The target is a bacterial DUF2249 domain-containing protein.

Target sequence: MSEPTSLPVTDTSSGCGCGHDHDVPELDARTIPHAIRHGAVIGALGQVRPGAAMILVAPHNPLPLIAQIHDLEGEKVRHSYVQSGPDAWKILFERLR

Starting minibinder: EEFFDDDEFEDMVEALLYALQRSPASANRVINWFRRQGVSDRTIERAYRAAMEAYRELRRAAQ

Predicted starting complex, target first:
């Protein structure tokens, strides 16, 4: 008779389900067709408000996409690696302003 | 020195093509980023040549 939601709802946010409900939203680019992948990721990043973030999930280190983001956003966005392979690469993008 | 797979190489070319459309300075920043990440100069030069070729084709088609 234990609560069915103990794992997903006991996340690390301050015990409140508001704000960024999943901590940081993840966009899995591996499911996006290659021809539209970069535009979709850049478009999603454009929806990230100052002070917020998103995580990109990619099958390889996405150096060209990071380069495009840097060229477009400059210092308004920074990235850091949350997971560096081998099966998935997760990159945190934070919008600073 | 080492080949990227075809998708990664195409992505490099596309990043450089987008940057070229903004300015030569943007393209230089992208090149320097690739270099800082350890991409070989040979691979960067190949990608840049392909991007410049595509860029010239876009300009001709627009004119």
């Amino acid at each position: 008779m234990s609560e069915p939601t103990s794992l997903p709802v006991t996340d690390t946010s301050s015990g409140c389900g508001c704000g960024h409900d999943h901590d940081v939203p993840e966009l899995d680019a591996r499911t996006i067709p290659h021809a539209i992948r970069h535009g979709a990721v850049i478009g999603a990043l454009g929806q990230v408000r100052p002070g917020a973030a998103m995580i990109l999930v990619a099958p390889h280190n996405p150096l060209p996409l990071i380069a495009q983001i840097h060229d477009l956003e400059g210092e308004k966005v920074r990235h850091s690696y949350v997971q560096s392979g081998p099966d998935a690469w997760k990159i945190l993008f934070e919008r600073l302003r | 020195e080492e080949f990227f797979d075809d998708d990664e190489f195409e992505d490099m070319v596309e990043a450089l093509l987008y940057a070229l459309q903004r300015s030569p300075a943007s393209a230089n920043r992208v090149i320097n980023w690739f270099r800082r990440q350890g991409v070989s100069d040979r691979t960067i030069e190949r990608a840049y040549r392909a991007a410049m070729e595509a860029y010239r084709e876009l300009r001709r088609a627009a004119q």

All structures and outcomes here come from computed predictions of the interface, not from measurements.

## Mutant 1: D7->Y/E8->L

In the binder's first helix, D7 rests against target H34 and E8 against target H60. With both replaced, predicted binding is much weaker, and the starting design remains the current lead. Y7 hydrogen-bonds to target R37 and touches H60, while L8 only grazes target N61 and P64. Removing acids near the target's histidines and arginine may spoil a polar match.

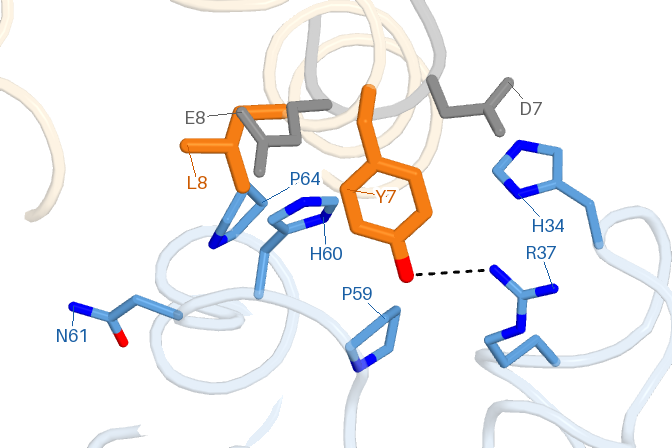
D7->Y/E8->L near target H34, R37 and H60, with old side chains gray, new ones orange and target residues blue. Only one of the repeated predictions is pictured each time, with dashes for its possible hydrogen bonds; some don't hold up in repeat predictions, and the text doesn't count them.

## Mutant 2: D11->Y/F34->Y

Binder D11 hydrogen-bonds to target H34 and touches H38 and P64. F34, in the binder's second helix, covers target P64 and A67. The mutant comes out far behind in the prediction. It cannot be placed reliably on the target, so any explanation is tentative: Y11 may be too bulky, or the Y34 hydroxyl may suit a nonpolar patch poorly.

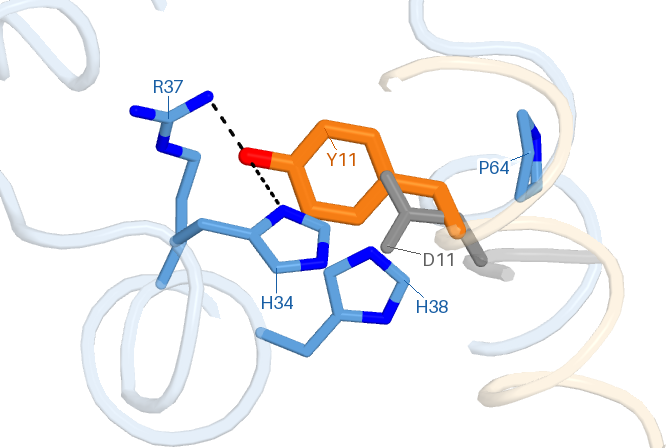
D11->Y beside target H34, R37, H38 and P64.

## Mutant 3: D11->P/A15->G/R22->E

Along the first helix, D11 hydrogen-bonds to target H34, A15 touches target P64, and R22 forms a salt bridge with target D71. Together the replacements are predicted to be very harmful. The binding geometry is uncertain, but proline and glycine could both destabilize the helix, and E22 could repel target D71.

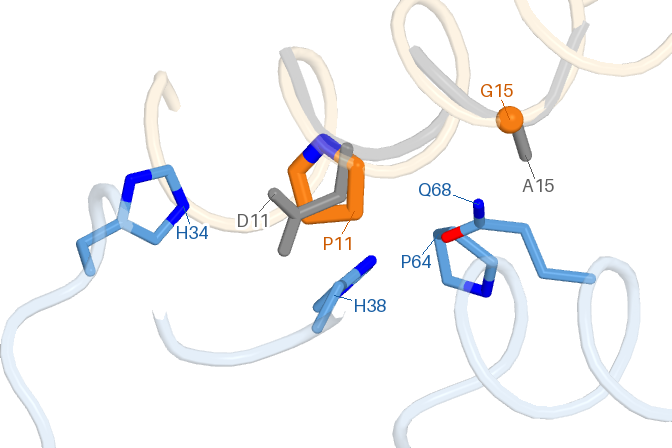
D11->P/A15->G laid onto the earlier design's pose, near target H34, H38, P64 and Q68.

## Mutant 4: M12->I/W33->Y

Binder M12 touches target P64. Binder W33 hydrogen-bonds to the backbone of target L63 and lies against I66, A67 and H79. This mutant is predicted to bind more tightly and becomes the current lead. I12 still meets target P64, while Y33 retains only target I66 and A67. The contacts do not explain the gain, and neither replacement can be credited alone.

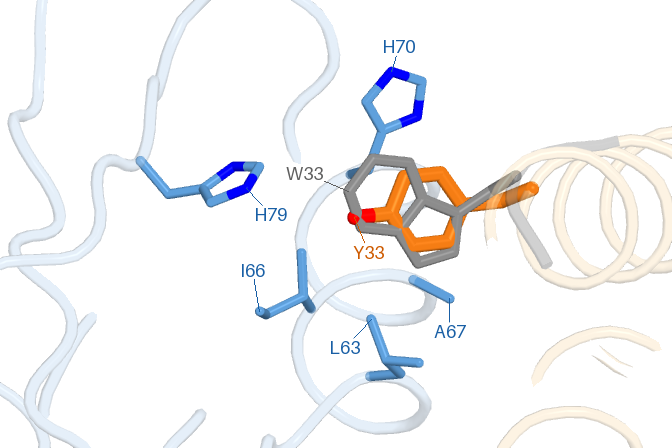
W33->Y among target L63, I66, A67, H70 and H79.

## Mutant 5: D7->W/R22->H/Y33->W

In the current lead, D7 has a backbone hydrogen bond with target H34, R22 pairs with target D71, and Y33 covers target I66 and A67. Predicted binding is much weaker after these replacements. No dependable bound structure emerges. Since W33 was compatible with the starting interface, the bulk of W7 or the loss of the R22 charge seems a likelier cause.

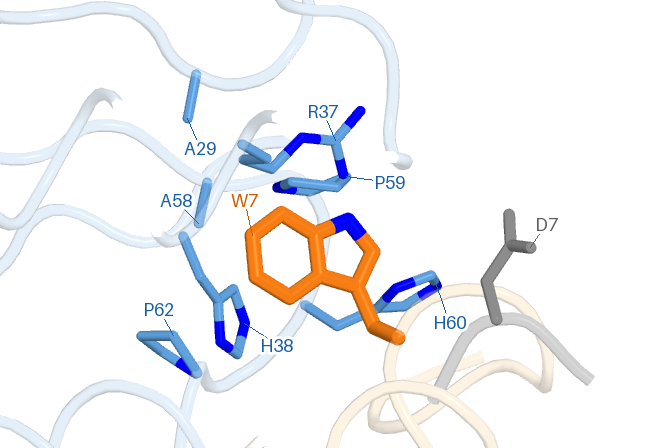
D7->W overlaid on the earlier design's pose, near target R37, H38, P59 and H60.

## Mutant 6: Y18->A/V30->I

Y18 in the first helix leans on target Q68, and V30 in the second on target D71. The mutant comes out behind in the prediction. A18 still touches target Q68, and I30 adds target A67. Binder F34 loses that alanine, while binder Y33 shifts from target I66 to L63, suggesting that the larger I30 displaces its neighbors.

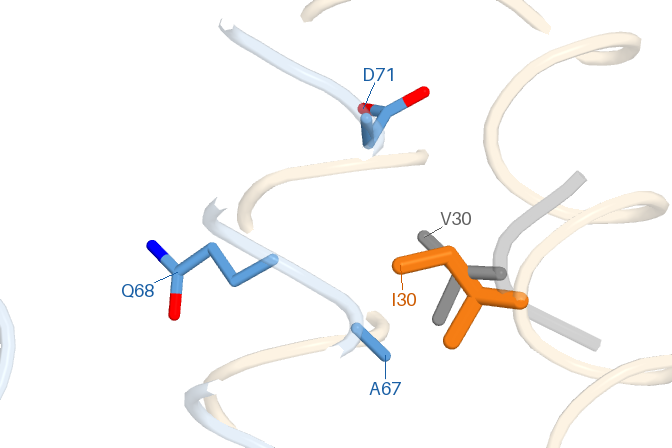
V30->I facing target A67, Q68 and D71.

## Mutant 7: I12->L/Y33->M

Binder I12 contacts target P64, and binder Y33 contacts target I66 and A67. The mutant is predicted to bind more weakly. L12 keeps the same partner, but M33 leaves target I66 and lies along A67, H70 and D71. A flexible chain may cover the nonpolar patch less well than a ring, though L12 could also contribute.

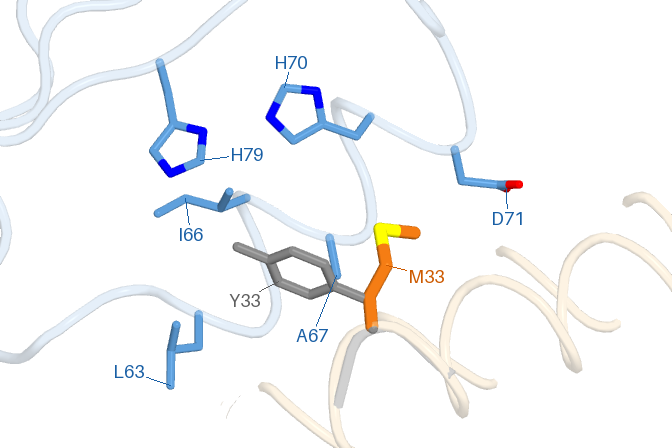
Y33->M near target I66, A67, H70 and D71.

## Mutant 8: D7->Q/E8->S

The binder acids that meet target H34 and H60 become neutral polar residues. The pair is predicted to be strongly harmful. Q7 touches target H34 without the backbone hydrogen bond, and S8 loses target H60, only brushing P64. As in mutant 1, lost negative charge and the lost E8 contact are plausible causes.

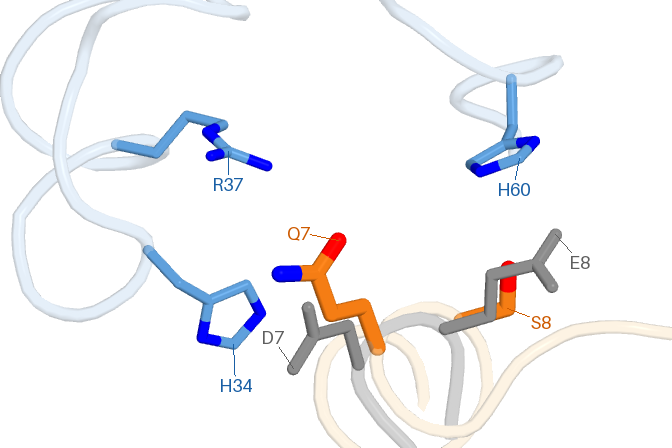
D7->Q/E8->S beside target H34, R37 and H60.

## Mutant 9: E10->N/F34->S

Binder E10 only skims target H34, whereas binder F34 sits against target P64 and A67. This mutant falls far behind in the prediction. Its position on the target is unresolved. Stripping the hydrophobic bulk from position 34 is a likely reason, although an acid is lost too.

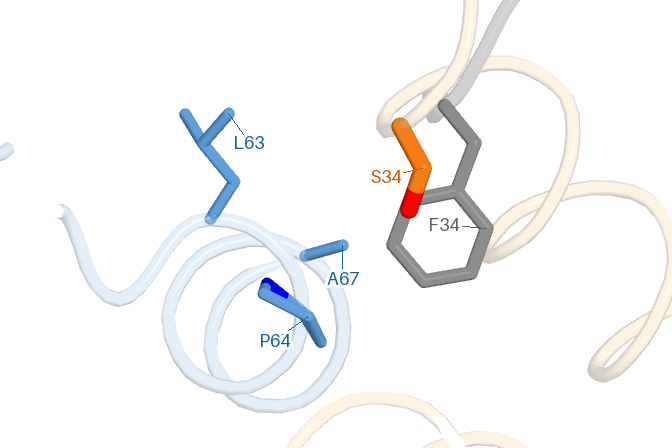
F34->S opposite target L63, P64 and A67.

## Mutant 10: F34->I/Q37->T

In the second helix, F34 covers target P64 and A67, and Q37 touches target L63. Predicted binding is much weaker. I34 keeps only target P64, and T37 stays on target L63. Gains elsewhere, including a salt bridge from binder D7 to target R37, do not compensate. Both new residues branch close to the backbone, which may strain this helix or fit the surface poorly.

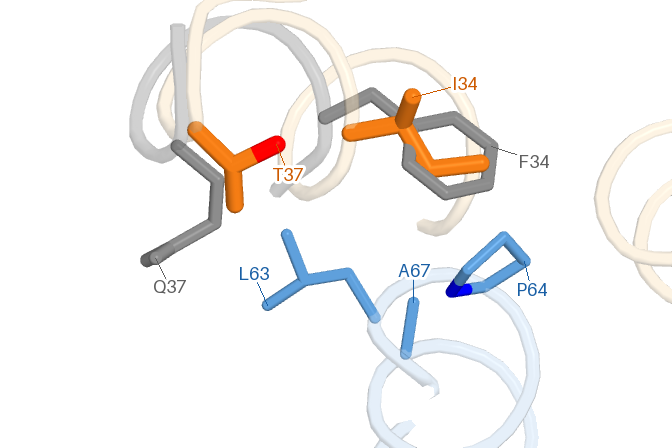
F34->I/Q37->T against target L63, P64 and A67.

## Mutant 11: Y33->F/Q37->H

Binder Y33 lies on target I66 and A67, and binder Q37 on target L63. The replacements are predicted to be harmless but bring no clear gain, so they are not kept. F33 additionally reaches target L63 and H79, while H37 stays on L63. The tyrosine hydroxyl appears dispensable, at least alongside H37.

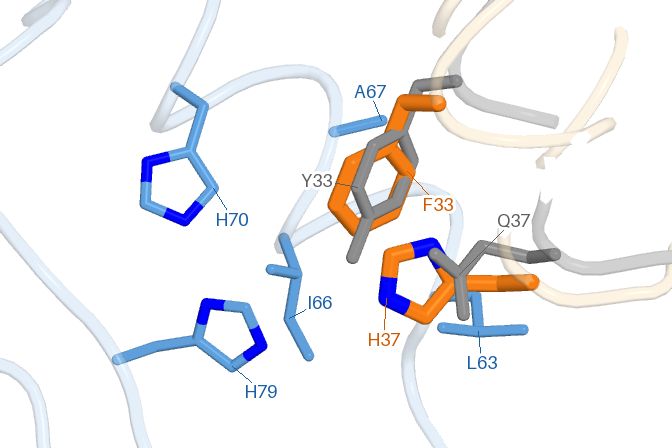
Y33->F/Q37->H near target L63, I66, A67 and H79.

## Mutant 12: D7->E/Y33->L

Binder D7 has its backbone hydrogen bond with target H34, and binder Y33 spans target I66 and A67. The mutant is predicted to bind much more weakly. E7 finds no lasting partner, and L33 touches only target A67. As with methionine, losing the ring at position 33 goes with losing target I66, which may account for part of the drop.

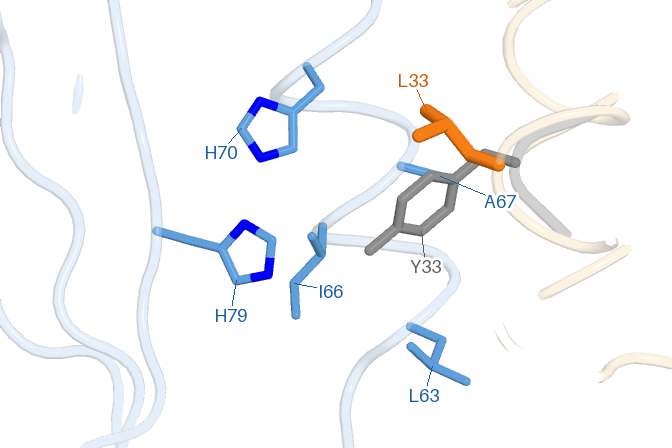
Y33->L near target L63, I66, A67 and H70.

## Mutant 13: V30->I/Q37->A

Binder V30 touches target D71, and binder Q37 touches target L63. The mutant comes out far behind in the prediction. I30 again reaches target A67 as binder F34 loses it, supporting the idea of crowding. A37 still meets target L63 but offers less surface, and binder D7 moves from target H34 to R37.

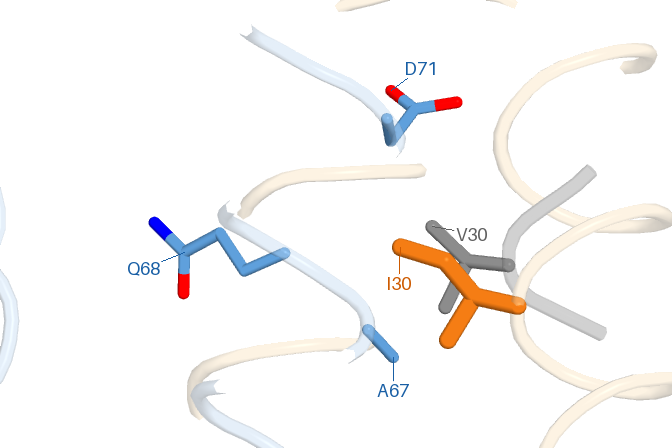
V30->I beside target A67, Q68 and D71.

## Mutant 14: D7->E/Q37->H/V39->I

Binder D7 meets target H34 and binder Q37 meets target L63, while V39, in a binder loop, has no stable target contact. Predicted binding is stronger, and all three replacements enter the current lead. E7 and H37 keep those partners, and I39 makes no consistent contact. Binder D11 gains a hydrogen bond to target H38, and binder Y33 reaches target H70, so the interface may settle more snugly. E7 and H37 have each appeared in mutants that brought no gain, so the credit stays with the combination.

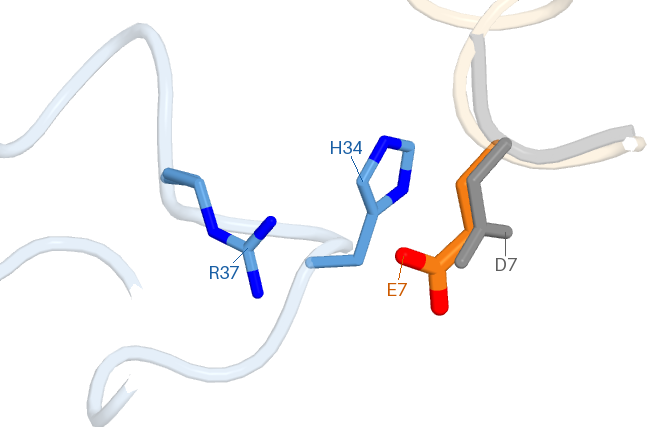
D7->E next to target H34 and R37.

## Mutant 15: E8->Y/Y18->L

Binder E8 rests on target H60, and binder Y18 now touches target Q68 and L72. These replacements are predicted to be harmful. Y8 moves to target P64, L18 scarcely reaches target Q68, and binder D11 loses its hydrogen bond to target H38. Leucine, serine and tyrosine at position 8 all give up target H60, which suggests that glutamate suits this site.

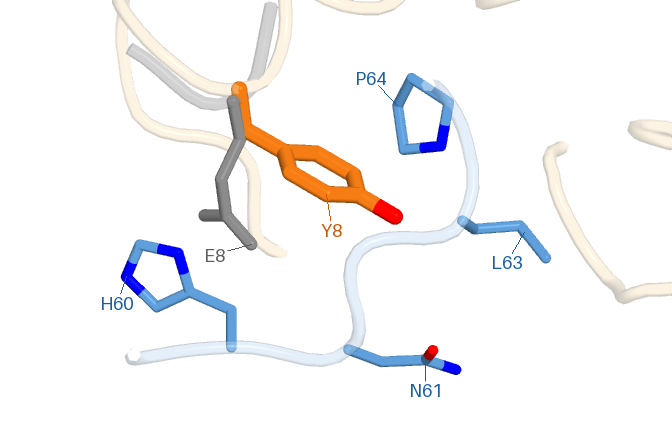
E8->Y near target H60, N61, L63 and P64.

## Mutant 16: F4->Y/A54->R

Neither F4, in a loop near the binder's N-terminus, nor A54, in its third helix, stays in contact with the target. Predicted binding is essentially unchanged, and the current lead stands. The new side chains do not engage the target either, which probably explains the result. A contact between binder E14 and target H38 disappears without evident cost.

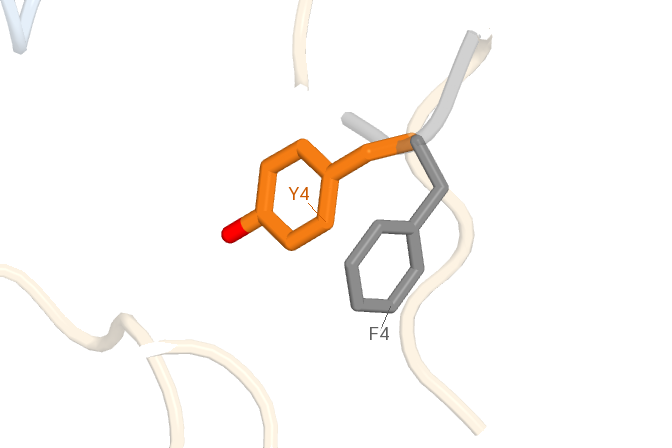
F4->Y, with no target residue close enough to draw.

## Mutant 17: E10->P/R22->M

Binder E10 grazes target H34, while binder R22 forms its salt bridge with target D71 and touches L72. The mutant is predicted to bind far more weakly. P10 contacts target H34, but M22 has no steady partner. Binder E7 loses target H34, and binder D11 no longer rests on target H38. Both the missing salt bridge and a proline-distorted helix could contribute.

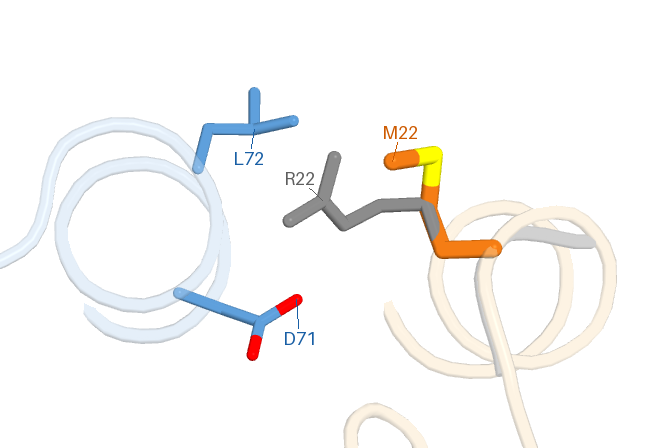
R22->M opposite target D71 and L72.

## Mutant 18: E7->T/S26->N

Binder E7 touches target H34, and S26 in the second helix hydrogen-bonds to target D71. The pair is predicted to be very harmful. T7 has a backbone hydrogen bond with target H34, and N26 still bonds to target D71, so the contacts leave the drop unexplained. Lost charge at position 7 or extra bulk at 26 may matter.

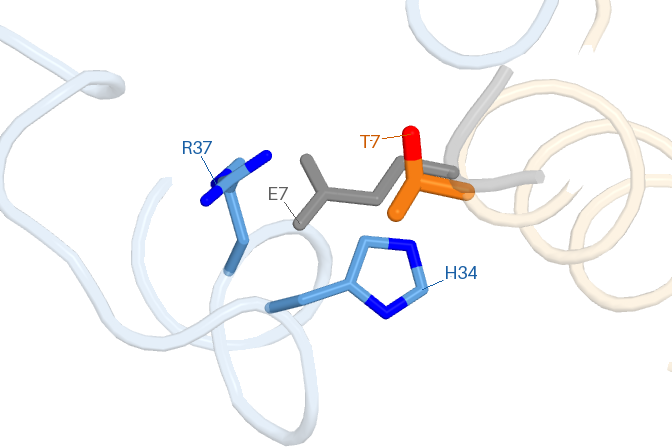
E7->T beside target H34 and R37.

## Mutant 19: Y18->A/F34->L

Binder Y18 lies against target Q68 and L72, and binder F34 against target P64 and A67. The mutant comes out ahead in the prediction and becomes the current lead. A18 hardly reaches target Q68, L34 settles on target L63 and P64, and binder V30 shifts from target D71 to A67. Leucine may fit this patch while leaving room for V30. Y18->A also appeared in mutant 6, which fell behind, but neither replacement is tested alone.

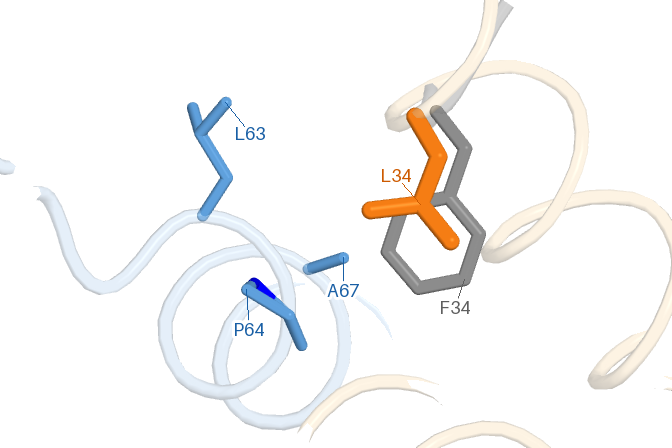
F34->L against target L63, P64 and A67.

## The final design

Mutant 19 is the best design overall and is predicted to bind much more tightly than the start, with a confidently modelled interface. It carries D7->E/M12->I/Y18->A/W33->Y/F34->L/Q37->H/V39->I.

Final sequence: EEFFDDEEFEDIVEALLAALQRSPASANRVINYLRRHGISDRTIERAYRAAMEAYRELRRAAQ

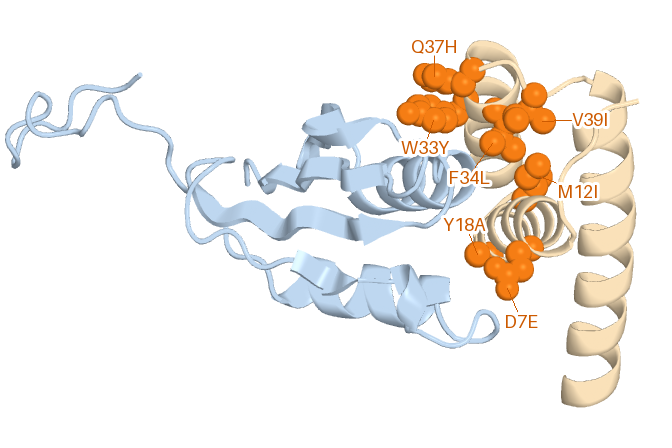
The final complex, with the target pale blue, the binder pale orange and side chains that differ from the start as orange spheres.

## What the target wants

The predictions favor a hydrophobic center with polar contacts on either side, though combined replacements make each positional preference an inference. In the center, binder I12, A15 and L34 surround target P64, while binder L34, H37 and I39 cover target L63. An aromatic ring at binder position 33 suits target I66 and A67, with a compact valine at 30 and leucine or phenylalanine at 34.

On one side, the predictions favor acids in the first helix. In the final model, binder E7 meets target H34 and forms a salt bridge with target R37, binder D11 hydrogen-bonds to target H34 and H38, and binder D5 and E8 engage target H60. On the other side, target D71 takes salt bridges from binder R22 and R29 and a hydrogen bond from the small S26. Binder position 18 does not need a large side chain.

The predictions disfavor binders that lose the acids at 7, 8 or 11 or the arginine at 22, or that put proline in the first helix. They also weigh against isoleucine at 30, a nonaromatic residue at 33, a hydroxyl-bearing or beta-branched residue at 34, and a short side chain at 37.